Student: A phenylalanine near the start of the target, an ArsR family transcriptional regulator from Bacillota, sits in the middle of the binding site. How does the 63-residue minibinder meet it?

Target: MDIRELADVFKVLGDPTRLQILTLLNVRDCCVCELVPLFGISQPAVSKHLARLRTVRLVTETRRGQWVFYSINRERLKEVVAAIDPLPGLSGPLKELANRGPAPMCSAEPATGTPAAGTPTAVIKGEVR

Starting binder: QFSFYELFKESFKLAGAYNGKASLEDFEELFEKALSSGPESVDEYFKKILEKAKPILESFINN

Tutor: That is target F10, surrounded by binder L7, E10, S11 and L14 from helix 1 and L50 and L57 from helix 3. Helix 3 also stretches from target L94 and K95 to a patch around target L22 and L77. All structures and effects on binding here come from computational prediction, not measurement. Each mutant is compared with the reference, the best binder so far, and inherits its mutations.

Student: What does K54L+I61E do in helix 3?

Tutor: It ranks worse than the start. Binder K54 had a salt bridge to target D85, and binder I61 lay against target L77, K78 and V81. The mutant cannot be placed reliably. Losing the bridge or charging a hydrophobic contact could each be responsible.

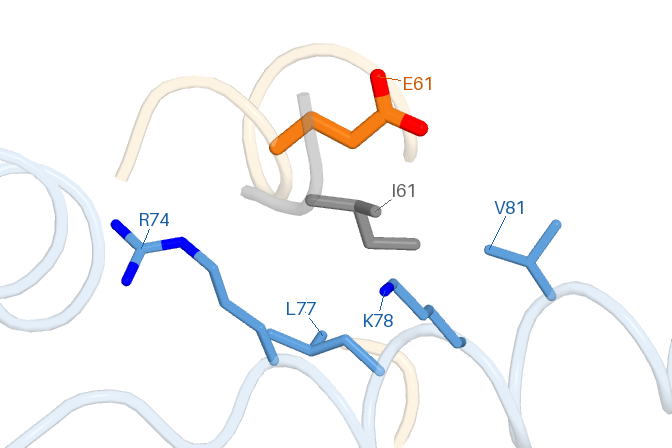
I61E near target L77, K78 and V81, with the old side chain gray, the new one orange and target residues blue. Here and below, any dashes link polar atoms that lie close in one sampled model; only those that persist from model to model count as bonds in the text.

Student: And F2Q+E10N, in helix 1?

Tutor: This pair is expected to enhance affinity and becomes the reference. Binder N10 keeps the packing against target F10 and K11 and adds a hydrogen bond to the backbone of target A7. Binder Q2 grazes target P120, where F2 had no steady partner. An amide can donate a hydrogen bond that glutamate cannot, which may help, but neither mutation is tested alone.

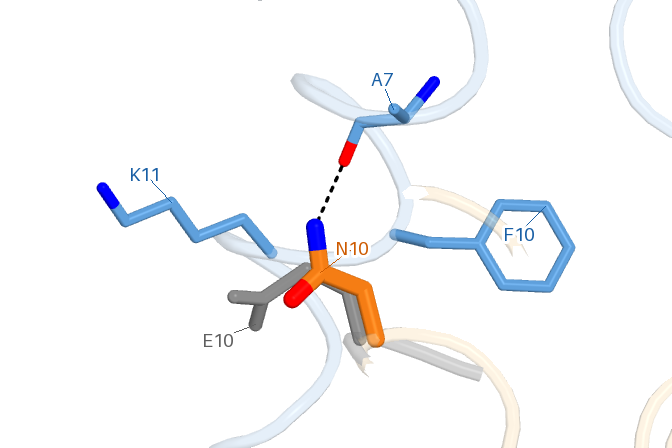
E10N beside target A7, F10 and K11.

Student: How does L7A+E58Q fare?

Tutor: Predicted binding is weaker. Binder L7 nestled among target I3, L6, A7 and F10, while binder E58 touched target V81. No dependable pose emerges. Alanine may leave that hydrophobic patch underfilled, though E58Q could contribute.

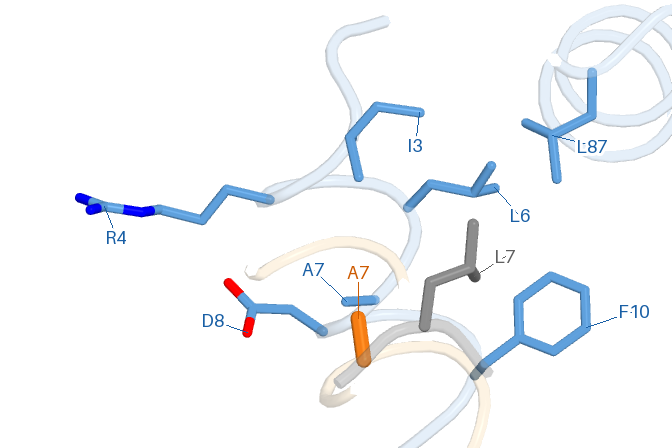
L7A among target I3, L6, A7 and F10.

Student: What about I61P, near the end of helix 3?

Tutor: It ranks far worse, and its placement is uncertain. Proline lacks a backbone amide hydrogen, so it probably disturbs the helix while also giving up isoleucine's fit against target L77, K78 and V81.

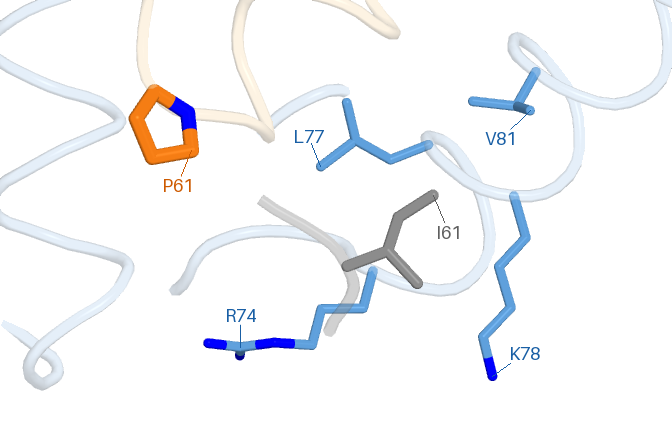
I61P near target R74, L77, K78 and V81.

Student: What happens with L35F in helix 2?

Tutor: It is expected to reduce affinity. Binder L35 has no steady target contact in the reference, and the mutant has no trustworthy pose, so the contacts don't explain this.

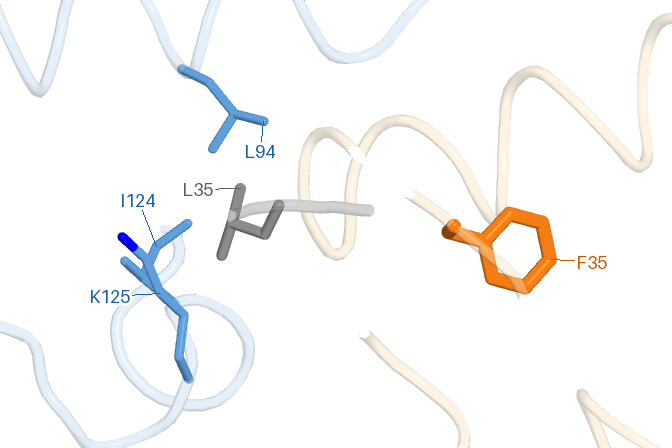
L35F with target L94, I124 and K125.

Student: And P39L, at the start of helix 3?

Tutor: It ranks about the same and is not kept. Proline touched target K95, whereas leucine touches target L94, apparently an even trade.

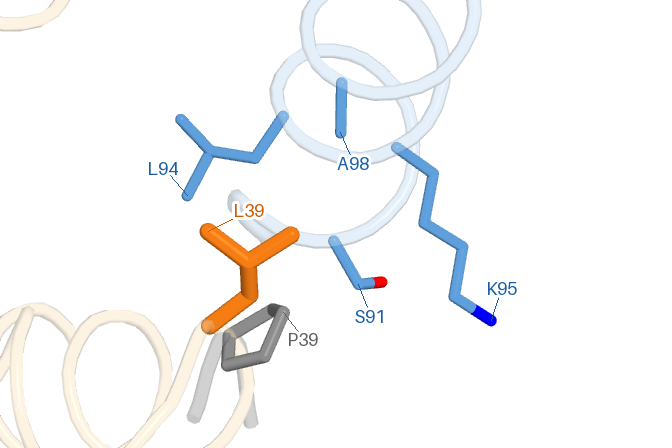
P39L near target S91, L94 and K95.

Student: What does F4Y do in helix 1?

Tutor: Predicted binding is essentially unchanged, so the reference stays. The binder shifts, but tyrosine meets target I3, L90 and P93 just as phenylalanine did. The added hydroxyl seems tolerated without offering anything.

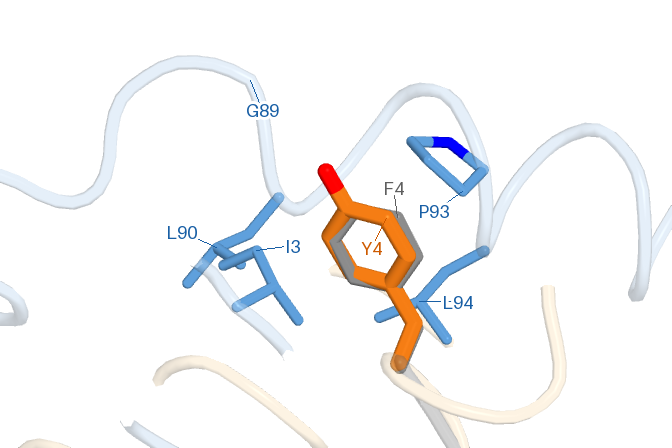
F4Y beside target I3, L90 and P93.

Student: How about F60T in helix 3?

Tutor: Predicted binding is far weaker. Binder F60 rested against target L19, L22, T23, N26, I72 and L77, with a backbone hydrogen bond to target R74. The mutant's position is unresolved, and small, polar threonine presumably cannot fill this largely hydrophobic pocket.

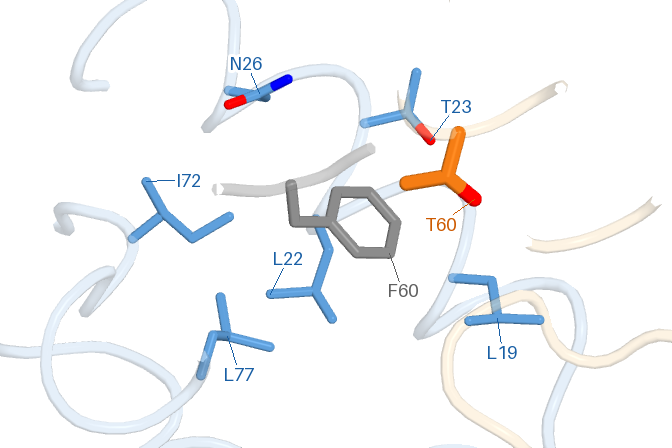
F60T among target L19, L22, T23, N26, I72 and L77.

Student: And F31Y in helix 2?

Tutor: No real change in affinity is expected, and it is not carried forward. Neither ring makes steady contact with the target in this comparison.

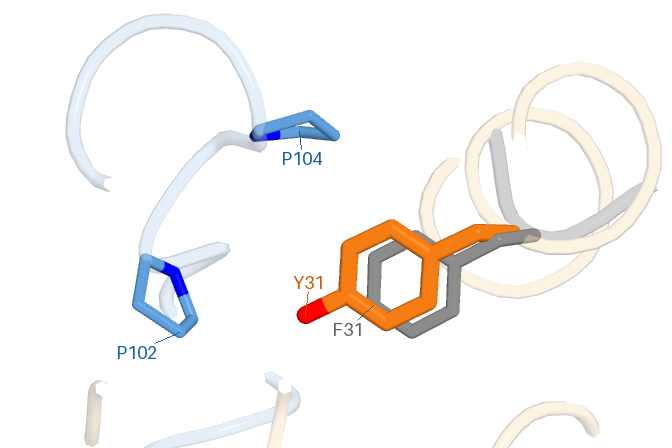
F31Y with target P102 and P104.

Student: What comes of L7Y+L57M?

Tutor: The mutant ranks worse. Binder L7 and L57 both touched target F10, from different helices, and L57 also met target V81. The new contacts cannot be read with confidence. Tyrosine may crowd the patch by target L6 and A7, or methionine may fit less well.

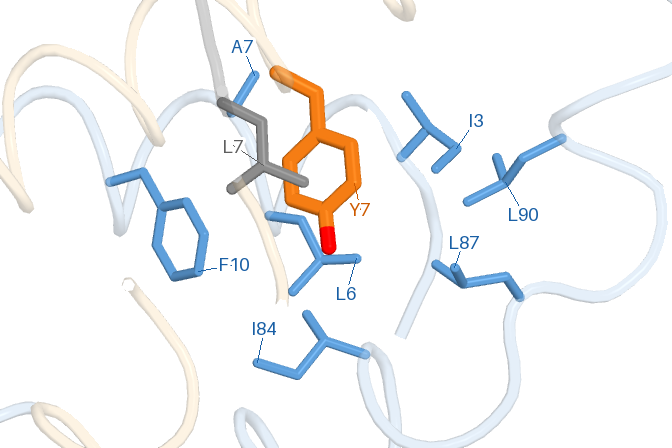
L7Y near target I3, L6, A7 and F10.

Student: What about Y5F+L35E, in helices 1 and 2?

Tutor: That is expected to reduce affinity greatly. Neither original residue holds a steady target contact, and no reliable complex is modelled, so the cause is unclear. A charge replacing leucine might unsettle the binder's own packing, but the lost hydroxyl could matter too.

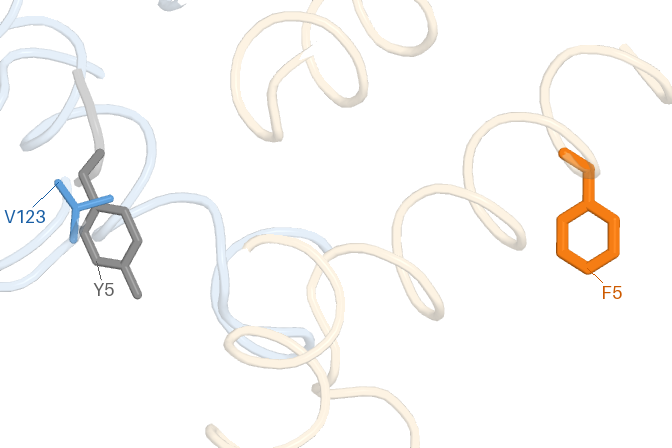
Y5F with target V123.

Student: And E6Y+F60Q?

Tutor: It ranks far worse and gives no convincing pose. Binder E6, in helix 1, only brushed target A7, whereas binder F60 filled the pocket around target L22 and I72. Given F60T, losing the ring is the likelier cause, although E6Y is not ruled out.

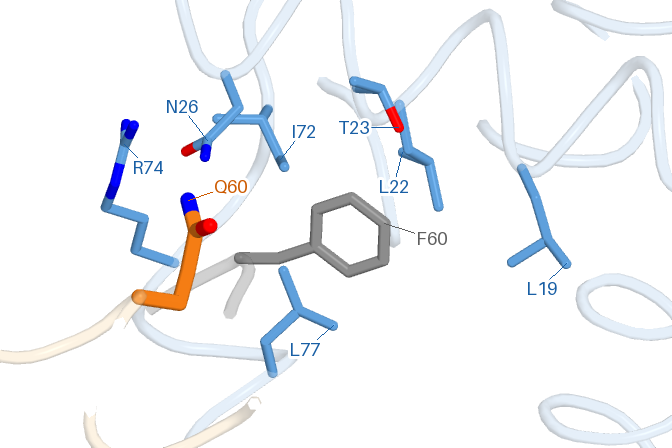
F60Q among target L19, L22, N26, I72 and L77.

Student: How does L57K fare?

Tutor: Much weaker binding is predicted. Leucine lay against target F10 and V81, and the mutant has no well-defined placement. Those nonpolar side chains cannot compensate a buried charge, which probably counts against lysine.

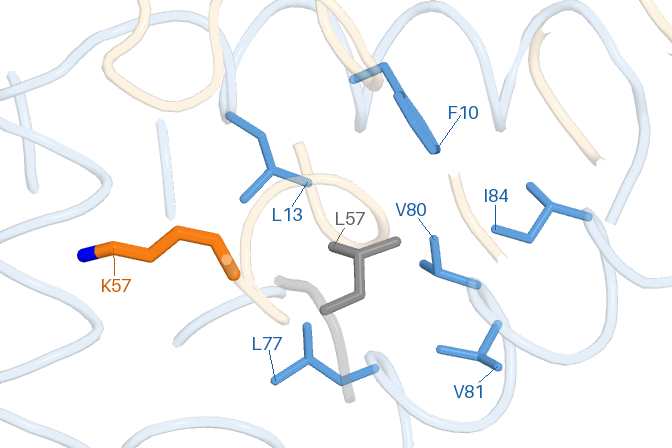
L57K near target F10, L77, V80 and V81.

Student: What does L14F do in helix 1?

Tutor: It ranks better and joins F2Q+E10N in the reference. Phenylalanine meets the same target residues as leucine, F10, L13 and L19, so the larger ring plausibly fills that hydrophobic surface more fully. Helix 3 also adjusts: binder K47 gains target L87, and binder L50 takes over target I84 from binder K54.

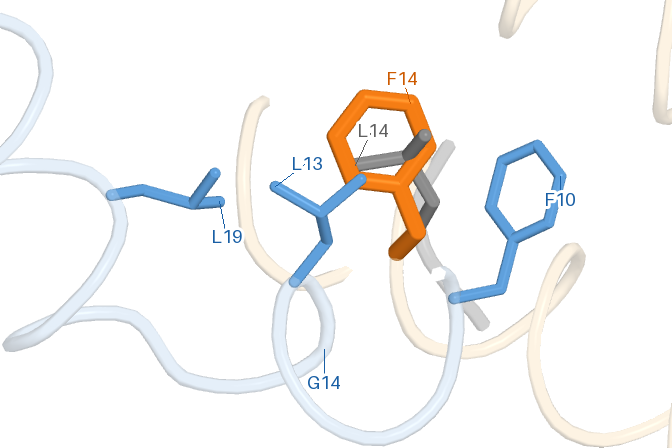
L14F beside target F10, L13, G14 and L19.

Student: And L7V?

Tutor: Predicted binding is stronger, so this is carried forward too. Valine keeps leucine's partners, target I3, L6, A7 and F10. Elsewhere, binder F4 reaches target P88 and binder D43 gains a hydrogen bond to the backbone of target L90, though binder A17 loses target D15. A slightly shorter branched side chain may let its neighbors settle closer while still covering the patch.

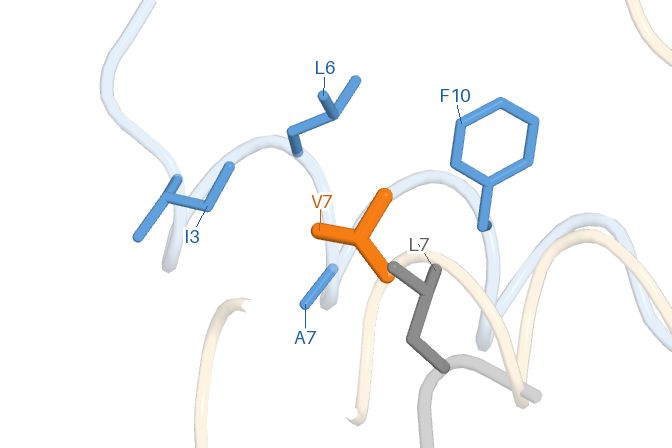
L7V among target I3, L6, A7 and F10.

Student: What happens with I61F?

Tutor: It is expected to reduce affinity sharply. Isoleucine sat against target L77 and K78, and with phenylalanine the binder is no longer confidently placed. Taken with I61P, this suggests that the position needs a particular shape as well as hydrophobicity.

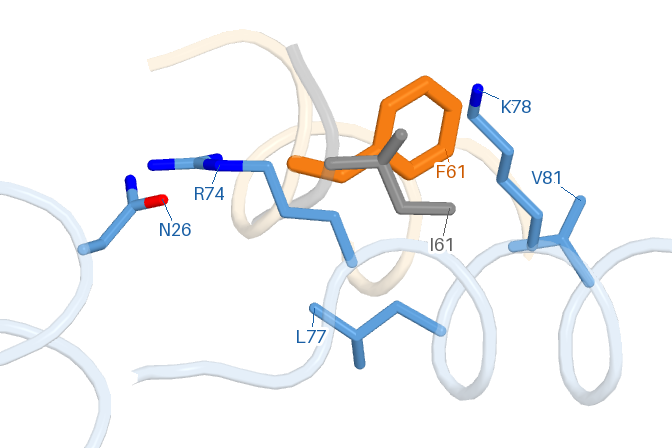
I61F near target R74, L77, K78 and V81.

Student: How about F4D?

Tutor: That ranks far worse. Phenylalanine covered target I3, P88 and L90, but aspartate keeps only L90. A short, charged side chain seems poorly suited to spanning these nonpolar residues.

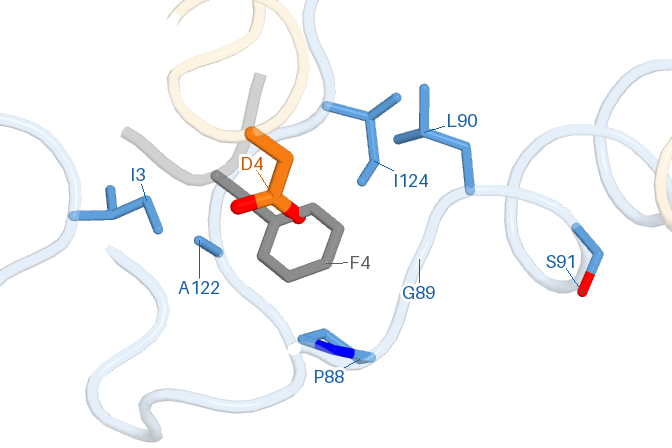
F4D with target I3, P88 and L90.

Student: And L50Q+L57I, both in helix 3?

Tutor: Predicted binding is much weaker. Binder L50 touched target I84, L87 and P88, of which glutamine retains only I84. Binder I57 keeps target F10 and V81 and adds L77, while the whole binder shifts. The lost hydrophobic packing at position 50 is a plausible cause, but isoleucine's different branching may share the blame.

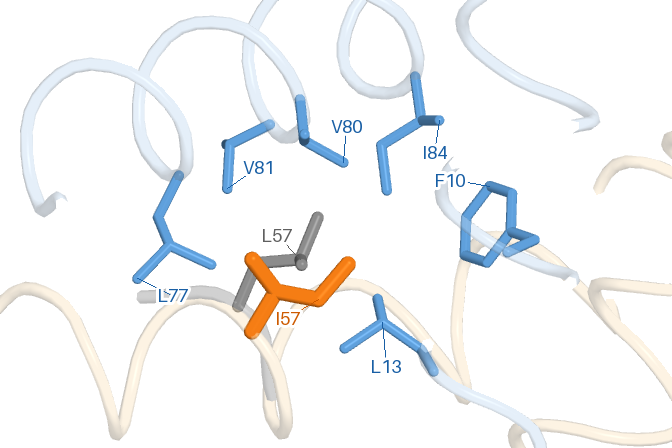
L57I near target F10, L77 and V81.

Student: What does F4L do?

Tutor: It is expected to enhance affinity and becomes the reference. Leucine keeps target I3, P88 and L90 and adds L87, so a branched aliphatic side chain may fit here better than a flat ring. Elsewhere, binder A17, L35 and P39 pick up target D15, L94 and K95, respectively.

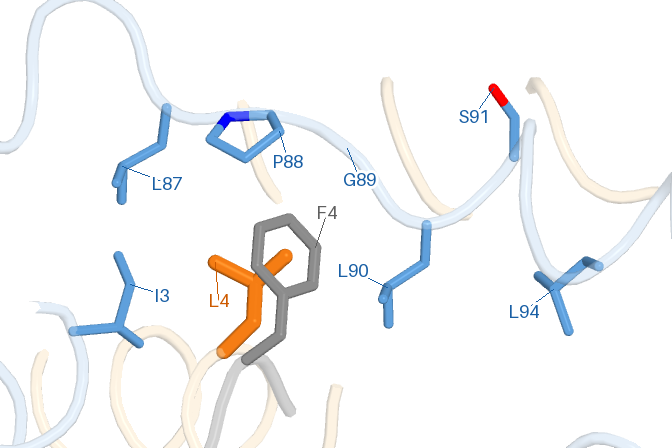
F4L among target I3, L87, P88 and L90.

Student: Which design is best overall?

Tutor: The one carrying F2Q+F4L+L7V+E10N+L14F, which ranks far better than the start and has a confidently predicted interface.

Final binder: QQSLYEVFKNSFKFAGAYNGKASLEDFEELFEKALSSGPESVDEYFKKILEKAKPILESFINN

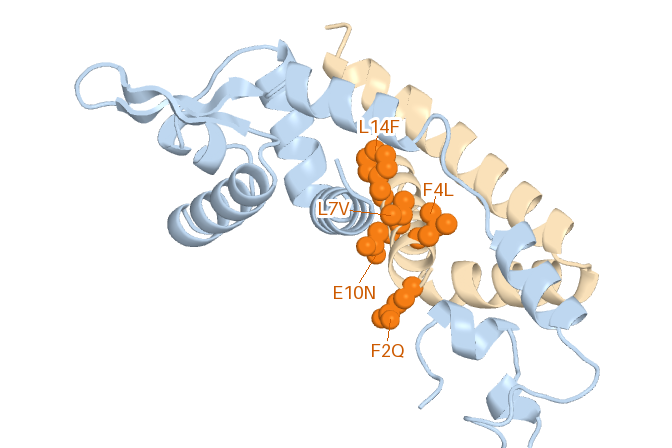
The whole final complex, with the target pale blue, the binder pale orange and side chains that differ from the start as orange spheres.

Student: So what does this target want from a binder?

Tutor: The predictions favor a hydrophobic face with carefully sized side chains around target F10. On binder helix 1, that means leucine at 4 toward target I3 and L90, valine at 7 toward target L6 and A7, and phenylalanine at 14 toward target L13 and L19. Asparagine at 10 offers a hydrogen bond to the target backbone, although its benefit is seen only together with F2Q.

On helix 3, they favor keeping L57 against target F10 and V81, the F60 ring in the pocket by target L22 and I72, I61 against target L77, and probably L50 against target I84 and L87. Polar contacts border this face in the final model: binder D43 hydrogen bonds to target L90 and S91, and binder E40 and K54 form salt bridges with target K95 and D85. None of these polar contacts is tested alone.

The things to avoid are charge at binder positions 4 and 57, a polar replacement for the ring at 60, and proline or a bulky ring at 61. Binder L35 is also best left alone, since both mutants that change it rank worse.